The surface covered by the binder lay across several strands of the target, a structural protein, and the loops around them. It offered acidic side chains, tyrosines, and a stretch of nonpolar residues and histidines. The binder, a 65-residue minibinder, met it mainly with strands of its own. All structures and binding outcomes described here were predicted by computation, and none came from an assay.

Target sequence: MYAPQTLLIQKKNRTPDGIGGFKFDFEDFTTVKGYIDLASGTDQAVNQNAFIKESTHYAIIPQYVSGITEDMELVDEQGNTYSITYVDDPMGIHHHLEIYLTFKKE

Starting binder sequence: PRIEVNGYVIDNLKLSKKNPEAYQEFTLPDGTKVILYSRYRKRENRFLLVITIDGETDVYYLPAQ

The two are predicted to dock like this:
């Protein structure tokens, strides 16, 4: 077992730029303690959800936190940024969260 | 497999690769409530355990056979 880290969840805001496009900002949504590890293809039990199969990492959040959605991003303590591909509340019981992630290289 | 929680040993824990996800609740003899979630993680060949004792949740991994 490795130590949990502080994870920053950010939401992506898009606003019209006035000329037919959008501009994008990230703003802080919340911080949580959690664990990040490599995701594997072993999540085949959820194969109806293609986003889980494409994830590079997952985070275990040892408490339930509402409001985290797949259009948000996660930033770890080292500054690595991940796209959130799926937010799972296992068995729907609000015990903890499993957040599936794709690493963003840049 | 067995775990030790608050000085009590739980040795009849059901972990299964075939039924890879489970949720169990226990009340220990001293009244302590334990919530255990387990899931088999195939790539690492291990079980993820997310265990709550008296409202404090910790994460453990247990290697599988």
């Amino acid at each position: 077992m490795y130590a949990p880290q502080t994870l920053l969840i950010q939401k992506k805001n898009r606003t019209p730029d006035g000329i037919g496009g959008f501009k994008f900002d990230f703003e802080d949504f919340t911080t949580v303690k959690g664990y990040i590890d490599l995701a594997s293809g072993t999540d085949q039990a959820v194969n109806q959800n293609a986003f889980i199969k494409e994830s590079t990492h997952y985070a275990i959040i040892p408490q339930y936190v509402s409001g985290i959605t797949e259009d948000m991003e996660l930033v770890d303590e080292q500054g690595n940024t991940y796209s959130i591909t799926y937010v799972d509340d296992p068995m729907g019981i609000h015990h903890h969260l499993e957040i599936y992630l794709t690493f963003k290289k840049e | 497999p067995r775990i030790e929680v608050n000085g009590y040993v739980i040795d009849n824990l059901k972990l299964s690769k075939k039924n890879p996800e489970a949720y169990q609740e226990f009340t220990l003899p001293d009244g302590t409530k334990v919530i255990l979630y387990s899931r088999y993680r195939k790539r690492e060949n291990r079980f993820l355990l997310v265990i709550t004792i008296d409202g404090e949740t910790d994460v453990y991994y247990l290697p599988a056979q």

In the starting model, binder R39 formed salt bridges with target D88 and E98, binder R41 with target E98, and binder R46 with target D37. Binder Y23, I35, Y37 and V50 covered the target loop from P90 to H96, while binder L48 and V59 rested against target I60. Each mutant was made from, and compared with, the best design so far, called the incumbent. Swaps always refer to the binder.

The first mutant, P1N/Y61F, was level with the incumbent by the score. Binder position 1 had no lasting contact with the target as either residue. Removing the hydroxyl at binder position 61 cost a hydrogen bond to target Y58, and the remaining ring settled against target Y2. The hydrogen bond seemed dispensable, but the exchange brought no gain, so the starting design stayed.

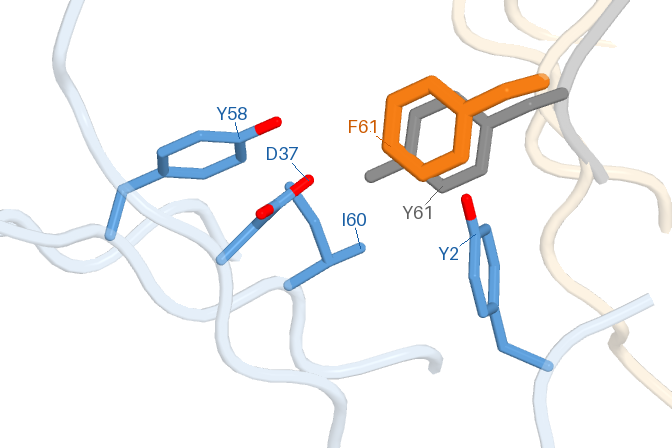
Y61F is shown with the old side chain in gray, the new one in orange, and target Y2, D37, Y58 and I60 in blue. In every panel, a dashed line is a polar contact in that particular model; the text follows the consensus of the predictions, so the two can differ.

D58F/Y60L was predicted to be tolerated, without benefit. Neither aspartate nor phenylalanine at binder position 58 engaged the target steadily, and leucine gave up the contact of binder Y60 with target M1. A new hydrophobic side chain generally adds little unless it finds a surface to bury.

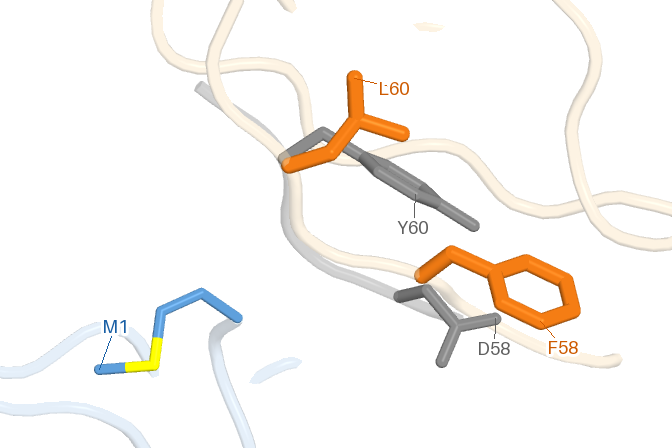
D58F and Y60L are shown with target M1.

The score did not separate N6D/R43L from the incumbent. Both swaps lay in binder loops. Position 6 remained out of steady contact, while position 43 moved from target S40 to target T42. Binder R43 had formed no salt bridge, which may explain why its charge could be spared.

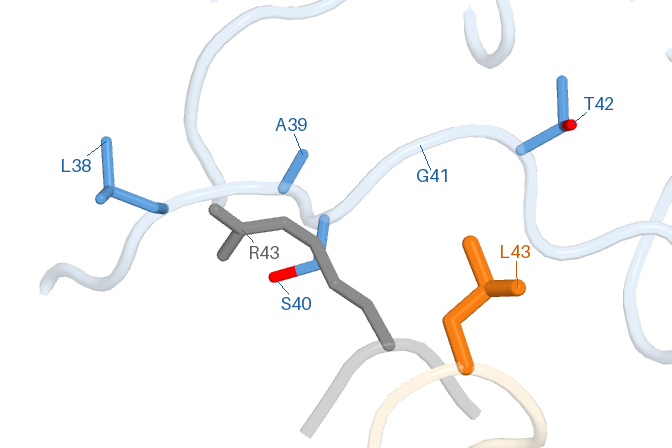
R43L is shown beside target residues L38 through T42.

Y23F/R41Q was predicted to bind about as well as the incumbent. Binder F23 kept the contacts with target M91 and I93 and added target H95, suggesting that the ring sufficed there. Binder Q41 lost the salt bridge to target E98 but hydrogen-bonded to target Y58, a plausible compensation.

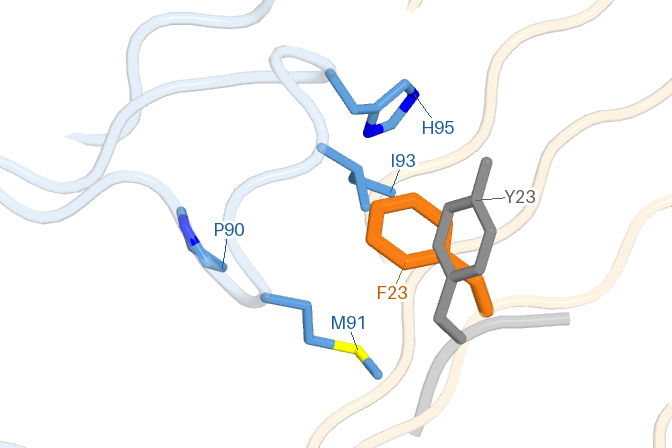
Y23F is shown among target P90, M91, I93 and H95.

With Y37F/R43K, the predicted stability of the complex was essentially unchanged. Binder F37 still lay against target P90 and H96, though no longer against M91, and binder K43 touched target S40 as the arginine had. Both swaps preserved the character of the side chain, and neither was kept.

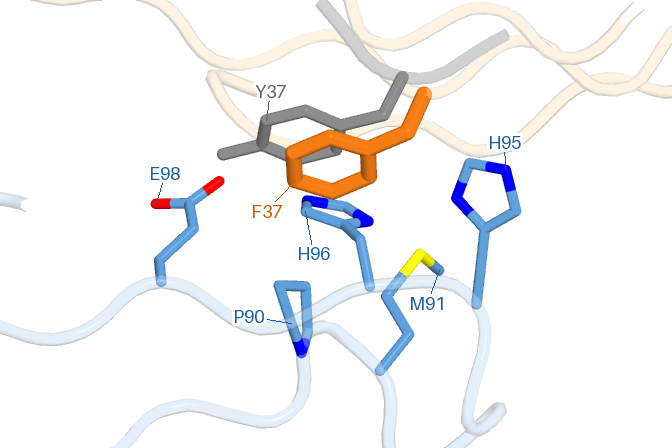
Y37F is shown with target P90, M91, H95, H96 and E98.

R39Y/E44V was predicted to be severely damaging. Binder R39 had paired with target D88 and E98, whereas binder E44 had only grazed target L38. The mutant could not be placed reliably on the target, so its contacts were unknown. Loss of a positive charge beside those carboxylates was the likelier cause, although the swaps were not tested apart.

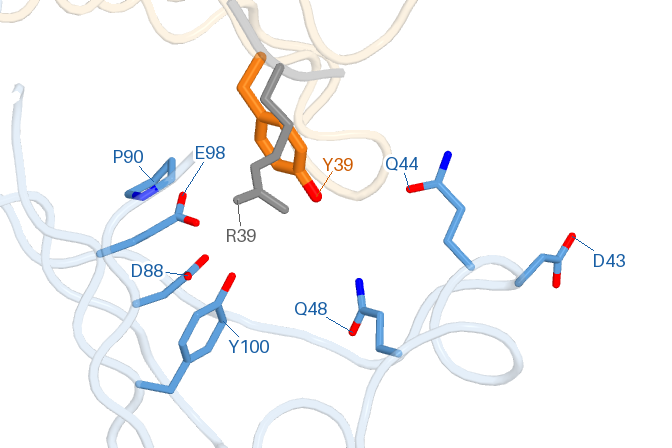
R39Y is shown with nearby target residues, including D88, E98 and Y100.

R43A/L48S was superior by the score and became the incumbent. In the binder loop, alanine fitted against target A39 as well as S40. Serine at binder position 48 only brushed target Y58 and I60, giving up the leucine's packing on I60, but binder V50 now reached that residue. Smaller side chains may have let the surfaces settle together, though neither swap could be credited alone.

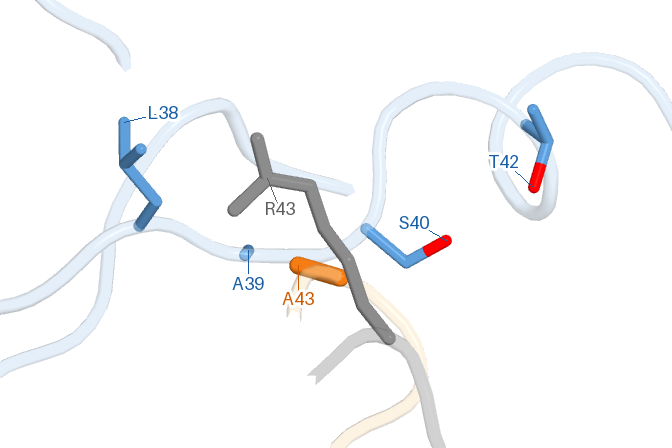
R43A is shown beside target L38, A39, S40 and T42.

V50M/Y61F was predicted to destabilize the complex greatly. Binder M50 retained the valine's contacts with target I60, H95 and H96 and extended to P62. Binder F61 traded the hydrogen bond to target Y58 for packing against target Y2, Y35 and I60. Elsewhere, however, binder R39 and R41 lost the hydrogen bonds to target Y100 that they made in the incumbent. Added local packing may therefore have come at the expense of the wider fit.

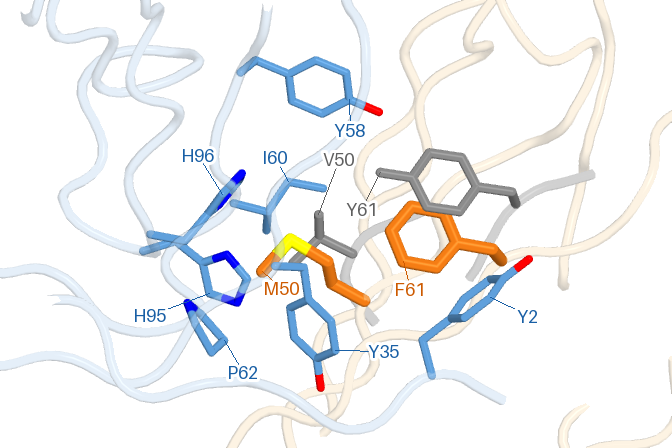
V50M and Y61F are shown with target Y2, Y35, Y58, I60, P62, H95 and H96.

Y61F alone was predicted to be neutral and was not retained. The ring again exchanged the hydrogen bond to target Y58 for contacts with target Y2, Y35 and I60. This pointed to V50M as the damaging swap in the preceding pair, perhaps because a long methionine crowded a site suited to compact, branched valine.

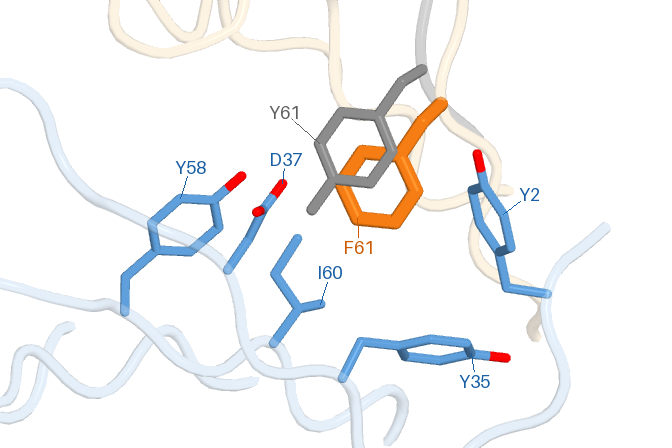
Y61F is shown with target Y2, Y35, D37, Y58 and I60.

A43Y/R46N was far inferior by the score, and its model gave no dependable binding position. The swaps put a bulky ring where binder A43 had nestled against target A39 and S40, and removed the salt bridge from binder R46 to target D37. Either could have done harm. Since position 43 had earlier accepted arginine, leucine and lysine, size alone was an incomplete explanation, and the lost salt bridge was a reasonable suspect.

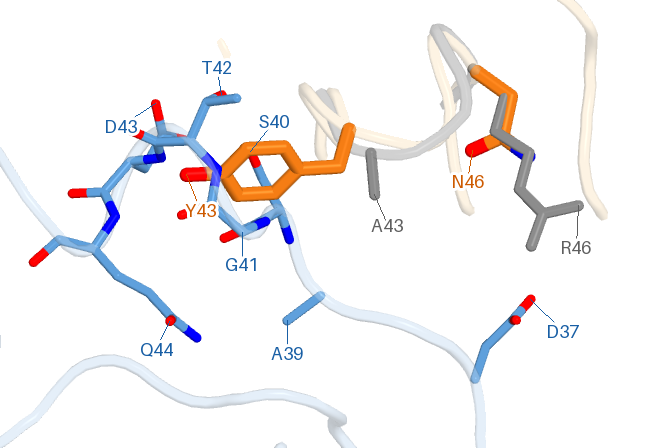
A43Y and R46N are laid onto the earlier design's pose, near target residues including D37, A39 and S40.

R41V/A43W was predicted to bind much worse, again without a trustworthy arrangement of the two chains. Binder R41 had lain against target Y58, paired with target E98 and hydrogen-bonded to target Y100. Valine, unlike the glutamine tolerated earlier, could supply no polar side-chain contact. Yet both mutants with an aromatic residue at binder position 43 had fared badly, so the tryptophan might equally have been responsible.

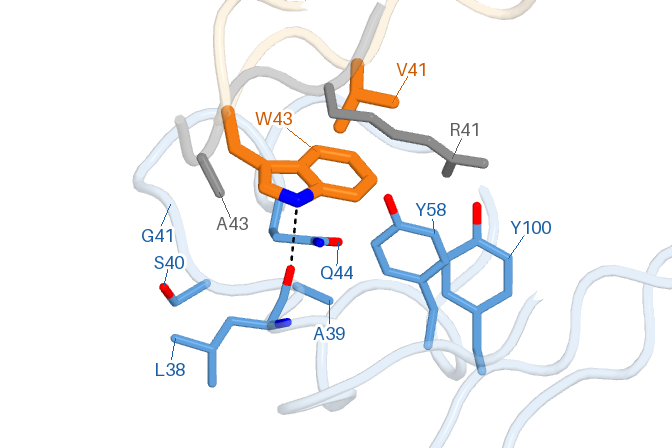
R41V and A43W are shown with target residues including A39, S40, Y58 and Y100.

The single swap E44R was predicted to stabilize the complex and was carried forward. In the incumbent, binder E44 had held a negative charge close to target D37. Arginine formed a salt bridge with that aspartate and packed against it and target L38, while binder R39 gained a hydrogen bond to the backbone of target D43. The likely benefit was twofold, since reversing the charge removed a repulsion and supplied an attraction in the same place.

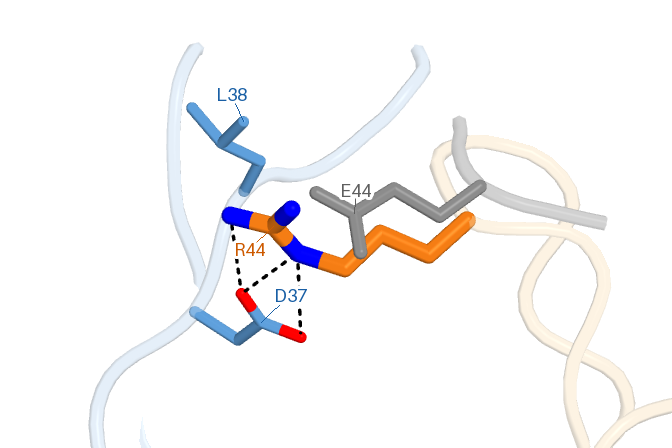
E44R is shown beside target D37 and L38.

For Y40K/V50N, the prediction was a large destabilization, and the binder's position became uncertain. Binder Y40 had made only glancing contact with target D43, whereas binder V50 had sat against target I60, H95 and H96. Asparagine is near valine in size, but its amide is costly to bury without hydrogen-bond partners. That offered a plausible cause, without excluding a contribution from the lysine.

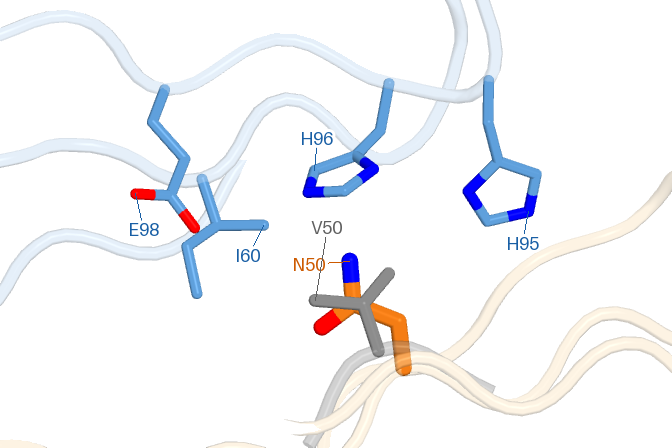
V50N is shown among target I60, H95, H96 and E98.

Y37R was predicted to be highly damaging. Arginine still touched target P90 and H96, as the tyrosine had, but binder E21 lost contact with target M91, and binder R39 lost its hydrogen bond to the backbone of target D43. The local contacts alone did not explain so large an effect. Given the earlier tolerance of phenylalanine, a flat aromatic face probably suited the proline and histidine better than a flexible, charged chain.

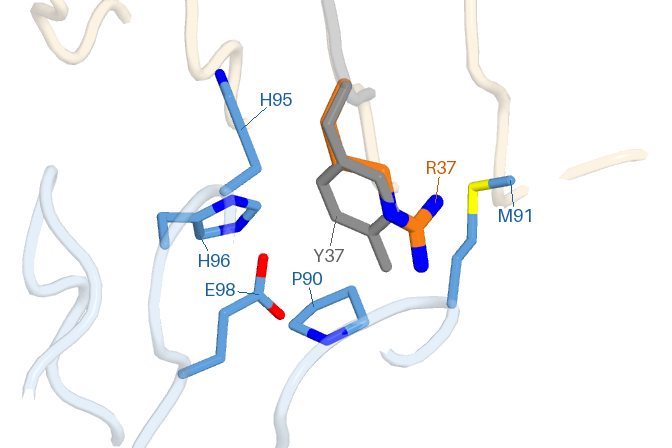
Y37R is shown with target P90, M91, H95, H96 and E98.

By the score, Y37Q/V50L was greatly inferior to the incumbent. Binder Q37 hydrogen-bonded to target H95 in place of packing against P90 and H96, and binder L50 kept target I60 and H96 but lost H95. Binder E21, Y23 and I35 also parted from target M91, I93 and H95, respectively. The hold on this whole target loop appeared to loosen, despite new contacts elsewhere, and either swap could have contributed.

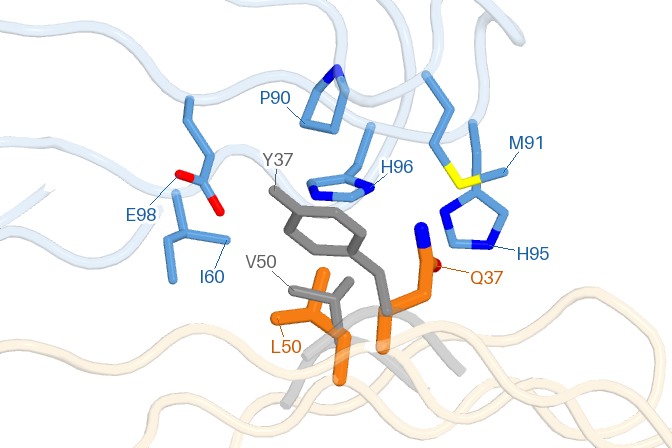
Y37Q and V50L are shown with target I60, P90, M91, H95, H96 and E98.

Y60V/Y61F was predicted to be advantageous, and this mutant replaced the incumbent. Binder V60 had no steady contact, where the tyrosine had skimmed target M1. Binder F61 packed against target Y35, D37 and I60, and target Y58, deprived of its old partner, now hydrogen-bonded to binder R41. Packing of binder E21 on target M91 and of binder R44 on target D37 was lost. Because Y61F had been neutral before, the gain may have come from V60, from the pair together, or from the presence of binder R44.

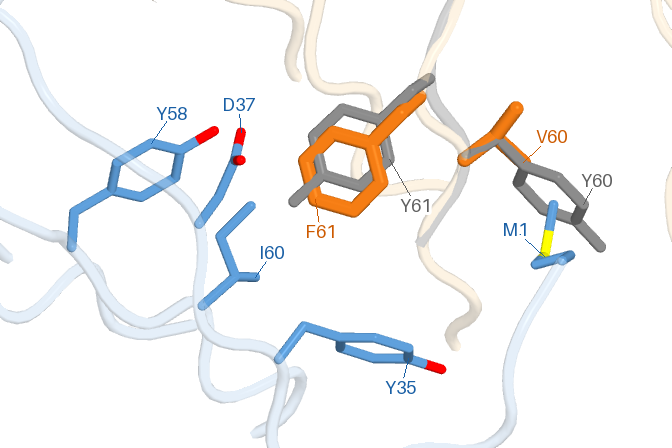
Y60V and Y61F are shown with target M1, Y35, D37, Y58 and I60.

R44E/F61Y, which restored two starting residues, was predicted to bind worse. Binder E44 again brought a like charge near target D37 in place of a salt bridge. Binder Y61 left target Y35, D37 and I60 for target Y2 without recovering its hydrogen bond to target Y58, and binder R41 lost its own bond to that residue. The result agreed with the earlier gains but did not apportion the loss between the swaps.

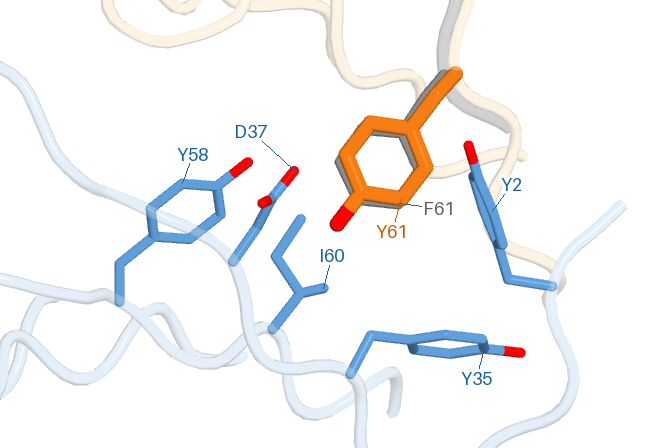
F61Y is shown with target Y2, Y35, D37, Y58 and I60.

R39Y/T57L was inferior by the score. Binder Y39 only grazed target Q48, E98 and Y100, forfeiting the arginine's salt bridges to target D88 and E98 and its hydrogen bond to Y100. Binder L57 kept target P62 and added H95, while binder V50 slipped off target I60. Both mutants containing R39Y had lost ground, with different accompanying swaps, which strengthened the inference that this acidic site favored arginine.

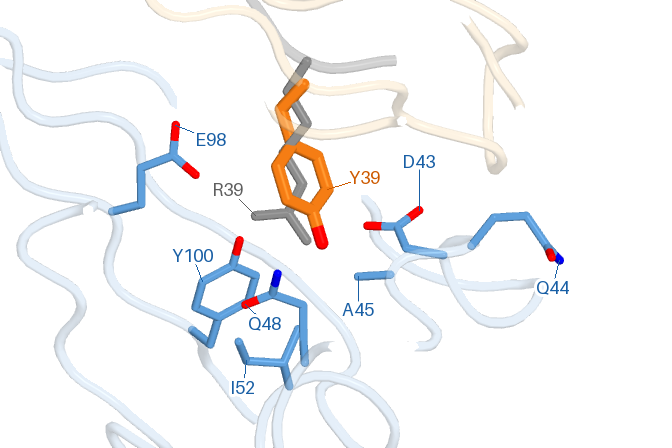
R39Y is shown with target residues including Q48, E98 and Y100.

The best design overall thus carried R43A/E44R/L48S/Y60V/Y61F. It was far superior to the starting binder by the score, and its interface was predicted with confidence.

Final binder sequence: PRIEVNGYVIDNLKLSKKNPEAYQEFTLPDGTKVILYSRYRKARNRFSLVITIDGETDVVFLPAQ

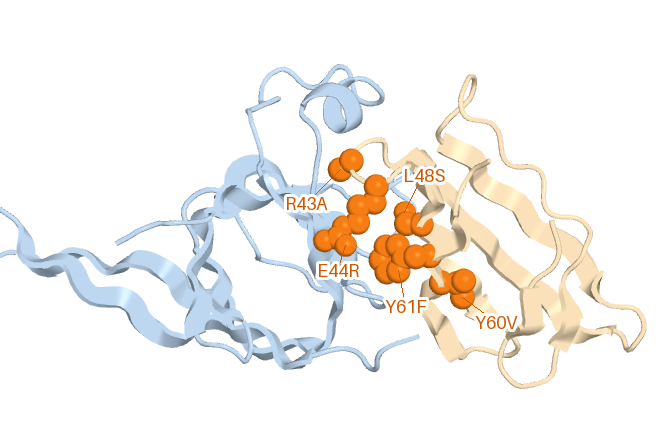
The whole final complex is shown with the target in pale blue, the binder in pale orange, and the side chains that differ from the start as orange spheres.

Against this target, the predictions favored positive charge facing the acidic residues: binder R39 and R41 at the site formed by target D88, E98 and Y100, and binder R44 and R46 at target D37. The evidence was most direct for R44, while position 41 also accepted glutamine. They favored aromatic rings at binder positions 23 and 37 against the target loop from P90 to H96, and valine at binder position 50 against target I60, H95 and H96. Small residues at binder positions 43 and 48 were favored as a pair, as was binder V60 with F61, whose ring lay on target Y35 and I60.

The predictions argued against an acidic residue near target D37, against replacing the ring at binder position 37 with a flexible polar chain, and against a larger or more polar residue at binder position 50. On the less certain evidence of paired swaps, they also disfavored removing binder R39 or R46, placing valine at binder position 41, and putting a bulky aromatic at binder position 43.